Mutating a minibinder against a plant leucine-rich repeat protein

The target was a leucine-rich repeat-containing N-terminal plant-type domain-containing protein from Mesangiospermae.

Target sequence: MEHVFKIGTSFPSGSLTYVDLSDNSFTSGIQQISVGTLERVVYLNLSHNLQEGQLPTSIEKLKALQSLDLSYNKFGFGLVEALANLSHLETLKLQRNQFTGRIPAEFLNLKNLKGLDLSDNLLVGEILAGKPLSDFPQSCFTGNTGLCGKPLSPCKS

Starting sequence of the 66-residue minibinder: LNVPPDVKISVKSGSGSMIVPGLFTFLELKEEVKRKVKENGLSDEDYENIKVILKVVKDEIKKREQ

Predicted complex (target, then binder):
């Protein structure tokens, strides 16, 4: 089995842009990464680990992120509004966690979002109408028995 | 402190990339990273950022040995 750092030479020196620590059975790491000097990271993959607890608000310090994958972990508590401050975010994968609460209204501010997966969590409430959320298929939201509203079944009320 | 063989790390920067074999002690991993940083002409900033990642790896390996 081989685990390797690979550093590309096509960019100016001095900035780490791609980090993949997926599938490592790590129980933490996102806080250390988000408060460090990794402001130029474009791609962060911590999927398929054993991380738990609340996603830290310091996540917003990763200002250059275009792709964030925290899928297949044990994250809980609510989705933090701070995720919506990642203004360059294009892909957000949070499926297969234990996230609770509502989808923050601030997610409507993610104007560059073109990939989303919130499936298989404990999210509740109405999926707010409007872009970008209205652009995603039902499969991005399934497995959250408390969610309602398009593209899922209408809310009961 | 031994780095388990199933640990996977992949990083890229503007000046280079490296893959870390999973058959090192953590000390050997640090020395290999230092050597590759020097060999690839990477900046001090690149090394400081890689140290953040190495710290995460070190802390997680320690948890497994407790």
């Amino acid at each position: 089995m081989e685990h390797v750092f690979k550093i590309g030479t096509s960019f100016p020196s001095g900035s780490l842009t791609y980090v993949d620590l997926s599938d490592n059975s790590f129980t933490s790491g996102i806080q250390q990464i988000s408060v460090g000097t990794l402001e130029r990271v474009v791609y962060l993959n911590l999927s398929h680990n054993l991380q738990e607890g609340q996603l830290p608000t310091s996540i917003e310090k990763l200002k250059a992120l275009q792709s964030l994958d925290l899928s297949y972990n044990k994250f809980g508590f609510g989705l933090v509004e701070a995720l919506a401050n990642l203004s360059h975010l294009e892909t957000l994968k949070l499926q297969r966690n234990q996230f609770t609460g509502r989808i923050p209204a601030e997610f409507l501010n993610l104007k560059n979002l073109k990939g989303l997966d919130l499936s298989d969590n404990l999210l509740v409430g109405e999926i707010l109408a409007g872009k970008p959320l209205s652009d995603f298929p039902q499969s991005c939201f399934t497995g959250n028995t408390g969610l309602c509203g398009k593209p899922l079944s209408p809310c009961k009320s | 402190l031994n780095v388990p063989p199933d640990v996977k790390i992949s990083v890229k920067s503007g000046s280079g990339s490296m893959i870390v074999p999973g058959l090192f002690t953590f000390l050997e991993l640090k020395e290999e990273v230092k050597r590759k940083v020097k060999e690839n002409g990477l900046s001090d900033e690149d090394y400081e950022n890689i140290k953040v990642i190495l710290k995460v790896v070190k802390d997680e390996i320690k948890k497994r040995e407790q």

All structures and binding effects here are computed rather than measured, and they may be mistaken.

The first binder mutant, S10E, left predicted binding essentially unchanged. S10, in the binder's first strand, paired backbone to backbone with target D20. Glutamate kept that bond and packed against target Y18, but also placed its negative charge near D20, so gain and cost may have cancelled. The starting design remained the running best.

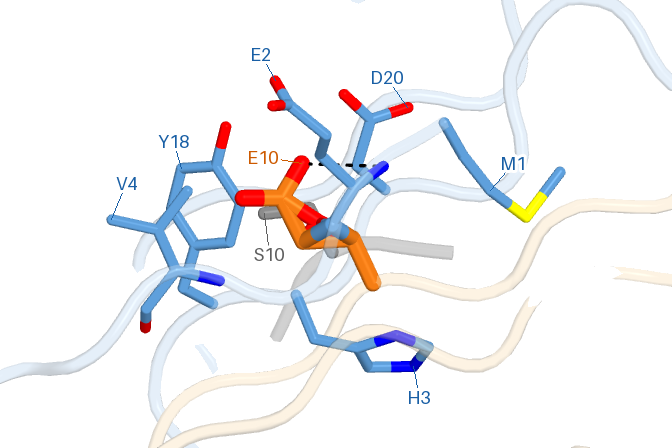
S10E with target M1 to V4, Y18 and D20, showing the old side chain in gray, the new one in orange and the target in blue. Each close-up shows one of several predicted models, with close polar atoms joined by dashes; only those that persist from model to model count as bonds in the text.

With K12M/V57T, predicted binding was reduced. Binder K12, in the first strand, had formed backbone bonds with target K6, T17 and Y18 and lain against the Y18 ring, while V57, in the second helix, grazed target F26. The mutant could not be placed reliably on the target, so neither the lost charge nor the added hydroxyl could be singled out.

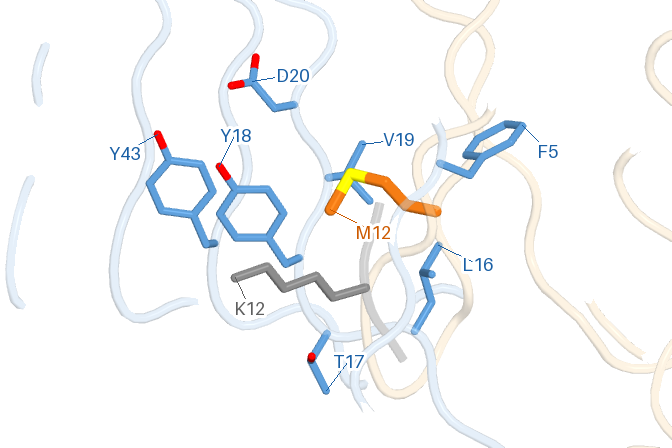
K12M laid onto the earlier design's pose, with target F5, L16 to D20 and Y43.

I19L/K55E made no appreciable difference to predicted binding. In the binder's second strand, I19 had packed against target V4, F5 and K6 and paired with the F5 backbone; leucine only brushed V4 and F5. On the second helix, E55 lost lysine's faint contact with target Q32. Three backbone bonds to target H3 also disappeared, suggesting that the target's N-terminal segment contributed little.

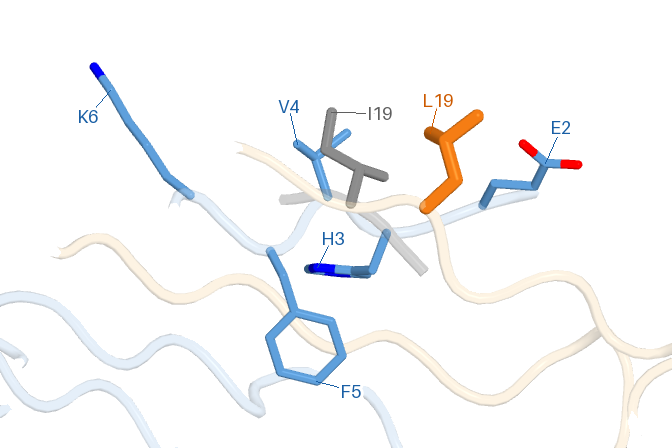
I19L with target E2 to K6.

Predicted binding was also about the same for D59H. The aspartate, on the binder's second helix, had hydrogen-bonded to target Q32, whereas histidine made only a glancing contact with target S28. The Q32 bond appeared dispensable, perhaps because water can readily replace an exposed polar partner.

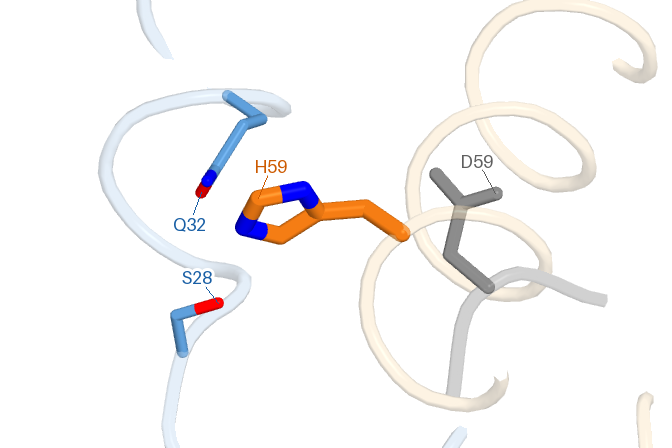
D59H with target S28 and Q32.

The mutant I9L/E45H left predicted binding unchanged. Leucine preserved the first strand's hydrophobic packing against target F5 and L21, although the backbone bond to target V4 was lost. On the second helix, histidine gave up glutamate's contact with target G14 and lay just within reach of target T37. The conserved packing may explain the tolerance.

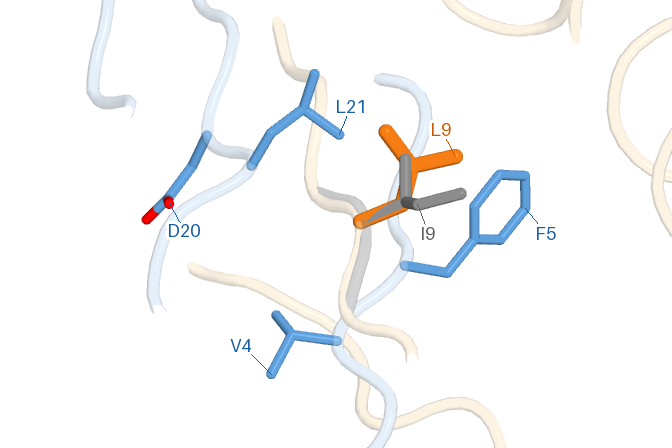
I9L with target V4, F5, D20 and L21.

I9T likewise had no clear effect on predicted binding. Threonine, branched like isoleucine but smaller and more polar, still met target L21 while losing target V4 and F5. The binder shifted, shedding bonds to target H3 and gaining contacts from its L42 and D46 to the target's G14 to L16 loop, which may have compensated. The mutation was not kept.

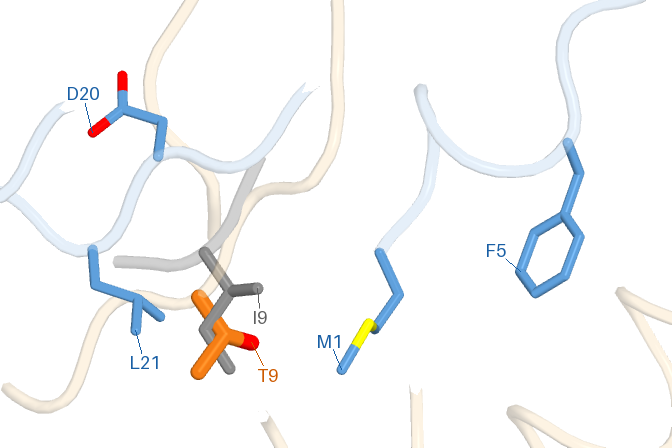
I9T with target M1, F5, D20 and L21.

For I50V/V52I, both in the binder's second helix, predicted binding stayed level. Shortening residue 50 removed its packing on target F5 and left a slight contact with target L16. Lengthening residue 52 added target G36 to its existing contact with target L38. One methyl group was lost and another gained, plausibly an even trade.

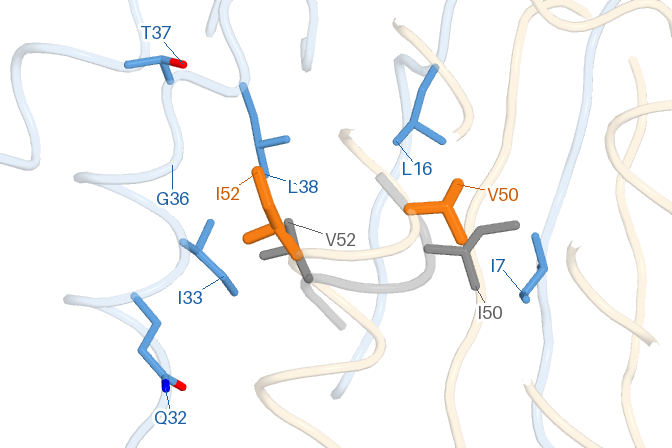
I50V/V52I with target I7, L16, Q32, I33 and G36 to L38.

M18I/R64Q again left predicted binding unchanged. Binder M18, in the second strand, had bonded to the backbone of target F5 and K6 and packed on F5 and I7; isoleucine held no lasting contact. On the second helix, glutamine lost arginine's hydrogen bond to the target N24 backbone. The second strand's grip again seemed expendable, and the starting design was still the running best.

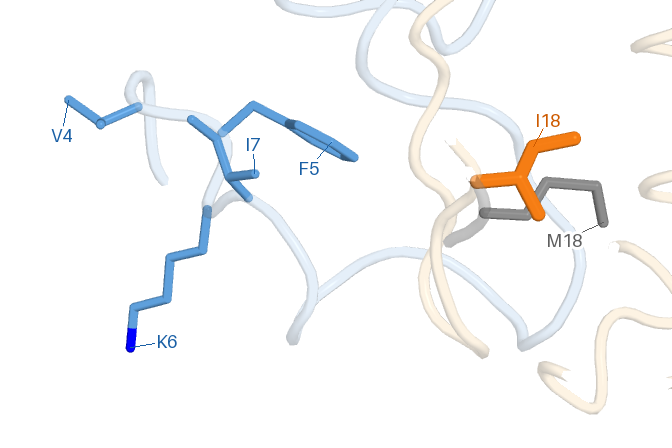
M18I with target V4 to I7.

With N49E/E60H, predicted binding was improved. On the binder's second helix, N49 had packed against target L16 and L38 and hydrogen-bonded to target T37. Glutamate kept the packing, added target S15 and bonded instead to the L16 backbone, where an amide NH would suit a carboxylate. Farther along the helix, H60 gave up glutamate's hydrogen bonds to target T27 and S28 and rested on target S25 and F26. The binder shifted, losing bonds to target H3 as its D46 gained target L16 and its V57 gained target F26. Neither mutation was tested alone, and both entered the new running best.

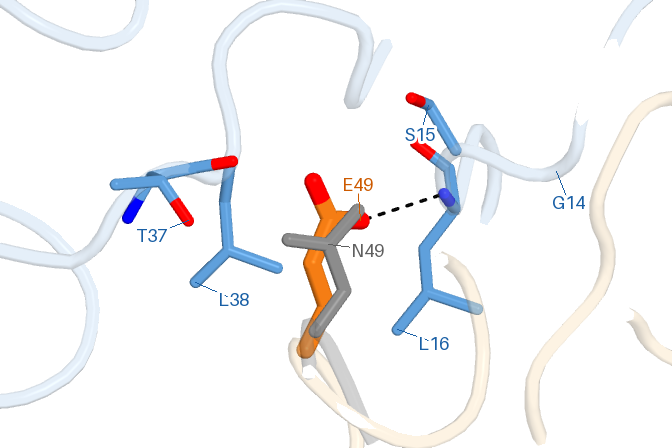
N49E with target G14 to L16, T37 and L38.

S13R/G14N sharply reduced predicted binding. Binder S13 had packed on target L16 at the end of the first strand, and binder G14, in the following loop, lay lightly against target S15 and T17. No dependable bound structure emerged. Arginine may have crowded the site, or the turn may have needed glycine's flexibility.

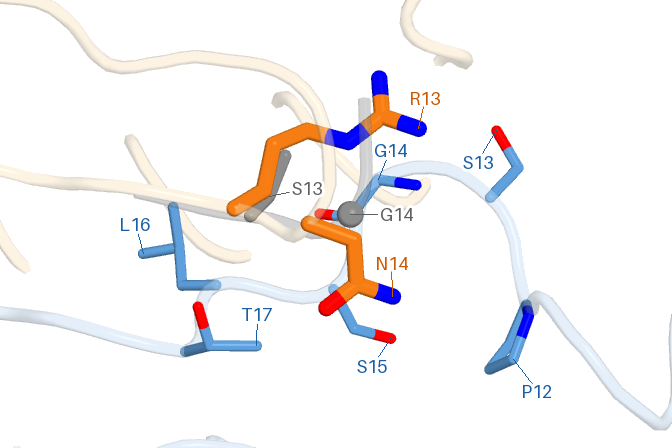
S13R/G14N with target P12 to T17.

P4K improved predicted binding by a large margin and was carried forward. Neither proline nor lysine made a persistent target contact from this loop near the binder's N-terminus, so the contacts did not explain the gain. A freer backbone or the added positive charge might have helped indirectly.

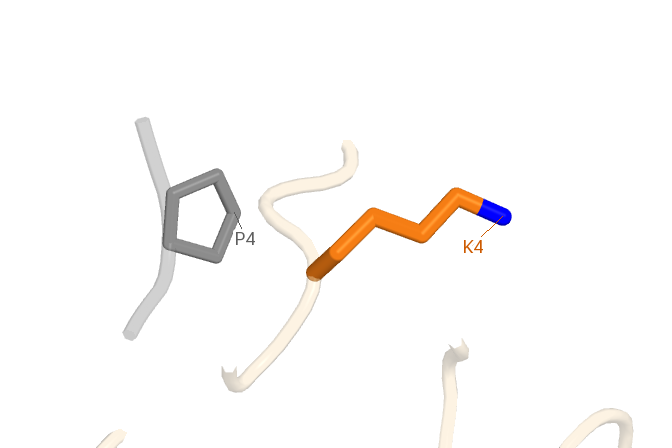
P4K, with the old binder laid onto the new pose and no target residue near enough to draw.

Predicted binding was greatly reduced by S15Y/S17P. Binder S15, in the loop between the strands, had only skimmed target G14, and S17, in the second strand, no longer held the target. Neither replacement made a stable contact. The binder shifted, its V11 losing target V19 and its S13 and D46 losing target L16. Proline lacks the backbone NH used in strand pairing and may have distorted the hairpin, although tyrosine could also have been responsible.

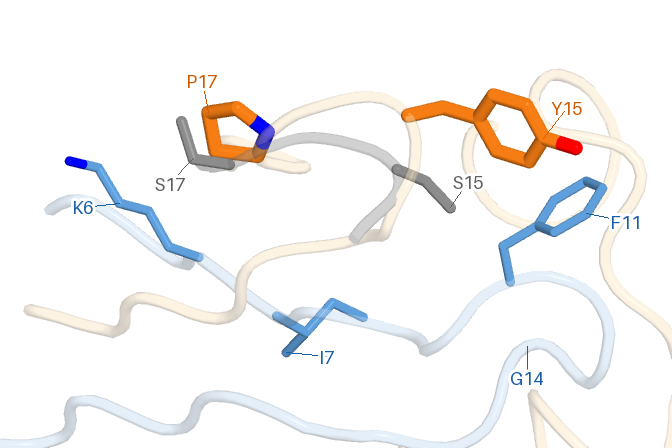
S15Y/S17P with target K6, I7, F11 and G14.

D6P improved predicted binding and joined the running best. At the beginning of the binder's first strand, aspartate and proline alike made only marginal contact with target N24, and neighboring binder V7 lost its packing on target F26. The contacts offered no explanation, though proline may have stiffened this segment favorably.

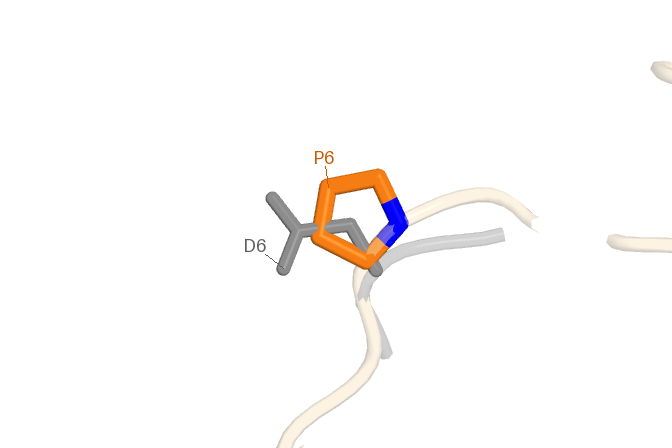
D6P, with no target residue near enough to draw.

The single mutation K12L caused a large reduction in predicted binding. Leucine retained the backbone bonds to target T17 and Y18 and the packing on Y18, so no lost contact accounted for the result. Since the earlier mutant containing K12M also fared poorly, lysine's charge may have mattered, whether for the binder's own fold or beside the aromatic ring.

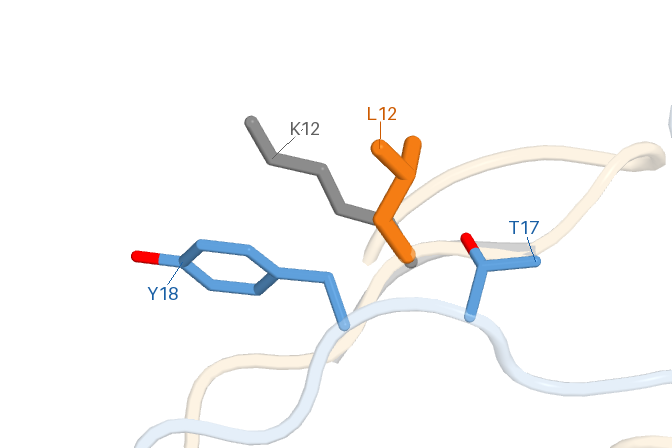
K12L with target T17 and Y18, the old binder laid onto the new pose.

For E49I, predicted binding was strongly reduced. Isoleucine packed against target L16, T37 and L38, but lost target S15 and could not make glutamate's hydrogen bond to the L16 backbone. Binder D46 picked up a bond to that backbone without rescuing the mutant. Despite the neighboring leucines, the site appeared to favor a polar tip at position 49.

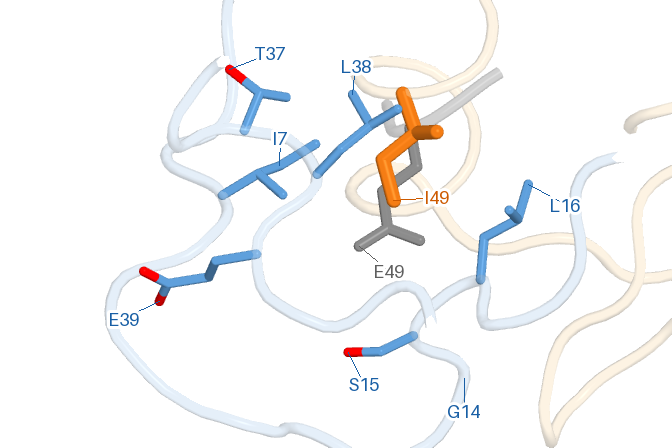
E49I with target I7, G14 to L16 and T37 to E39.

D46A/E49V also reduced predicted binding substantially. On the binder's second helix, alanine kept aspartate's contact with target L16, while valine packed much as isoleucine had and lacked the bond to the L16 backbone. The binder shifted, its V52 leaving target G36 and its V57 leaving target F26; a salt bridge gained between binder K8 and target D23 did not compensate. The result fitted a need for glutamate at 49, though D46A may have contributed.

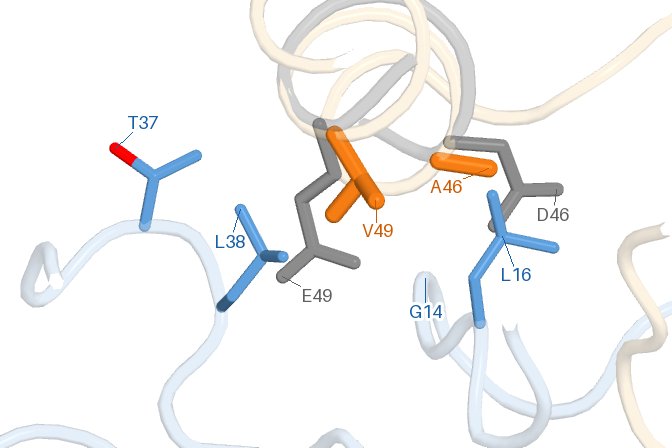
D46A/E49V with target G14, L16, T37 and L38, the old binder laid onto the new pose.

With P5M/H60E, predicted binding was improved, and both mutations were kept. Binder P5, at the start of the first strand, had no regular target contact, whereas the longer, flexible methionine reached target F26. H60 had bonded to the target N24 backbone and packed on S25 and F26. The restored glutamate packed on F26 and T27 and hydrogen-bonded to both the backbone and side chain of T27, while binder K63 gained a bond to target S28. Either change could have helped; because improved mutants had now included both directions of the exchange at 60, no preference there was established.

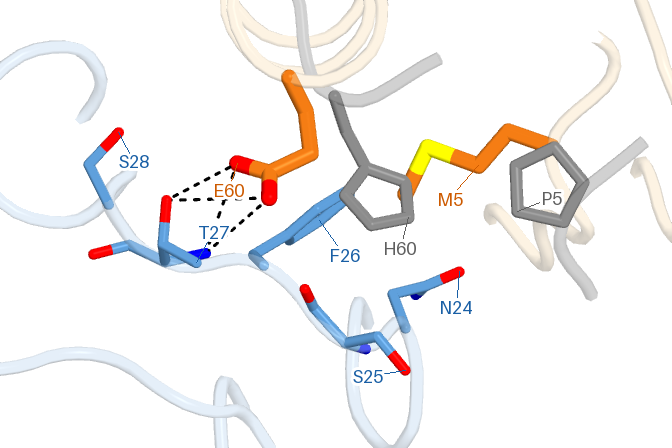
P5M/H60E with target N24 to S28.

This mutant was the best overall. It differed from the start by P4K/P5M/D6P/N49E and had much improved predicted binding, with a confidently modelled interface.

Final sequence: LNVKMPVKISVKSGSGSMIVPGLFTFLELKEEVKRKVKENGLSDEDYEEIKVILKVVKDEIKKREQ

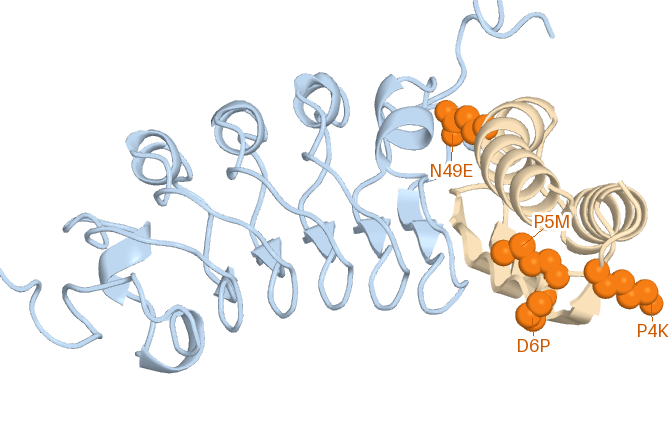
The final complex, with the target in pale blue, the binder in pale orange and side chains that differ from the start as orange spheres.

The predictions favored a binder that paired one strand with target T17, Y18 and D20, through binder S10 and K12, and laid a helix alongside. Nonpolar side chains covered the target's hydrophobic residues: binder V11 and I50 at L16, V11 at V19, I9 and I53 at L21, and M5, V56 and V57 at F26. Lysine was preferred at binder position 12, against target Y18, and glutamate at 49, where it could both pack between target L16 and L38 and bond to the L16 backbone. Polar binder residues E60 and K63 suited target T27 and S28. Lysine at binder position 4 and proline at 6 were favored for reasons the contacts did not reveal, while contacts with target H3 to I7 seemed dispensable.

The predictions argued against hydrophobic replacements at binder positions 12 and 49, even where packing survived, and against the bulky or backbone-restricting pairs of mutations tried around the binder's hairpin turn, from 13 to 17.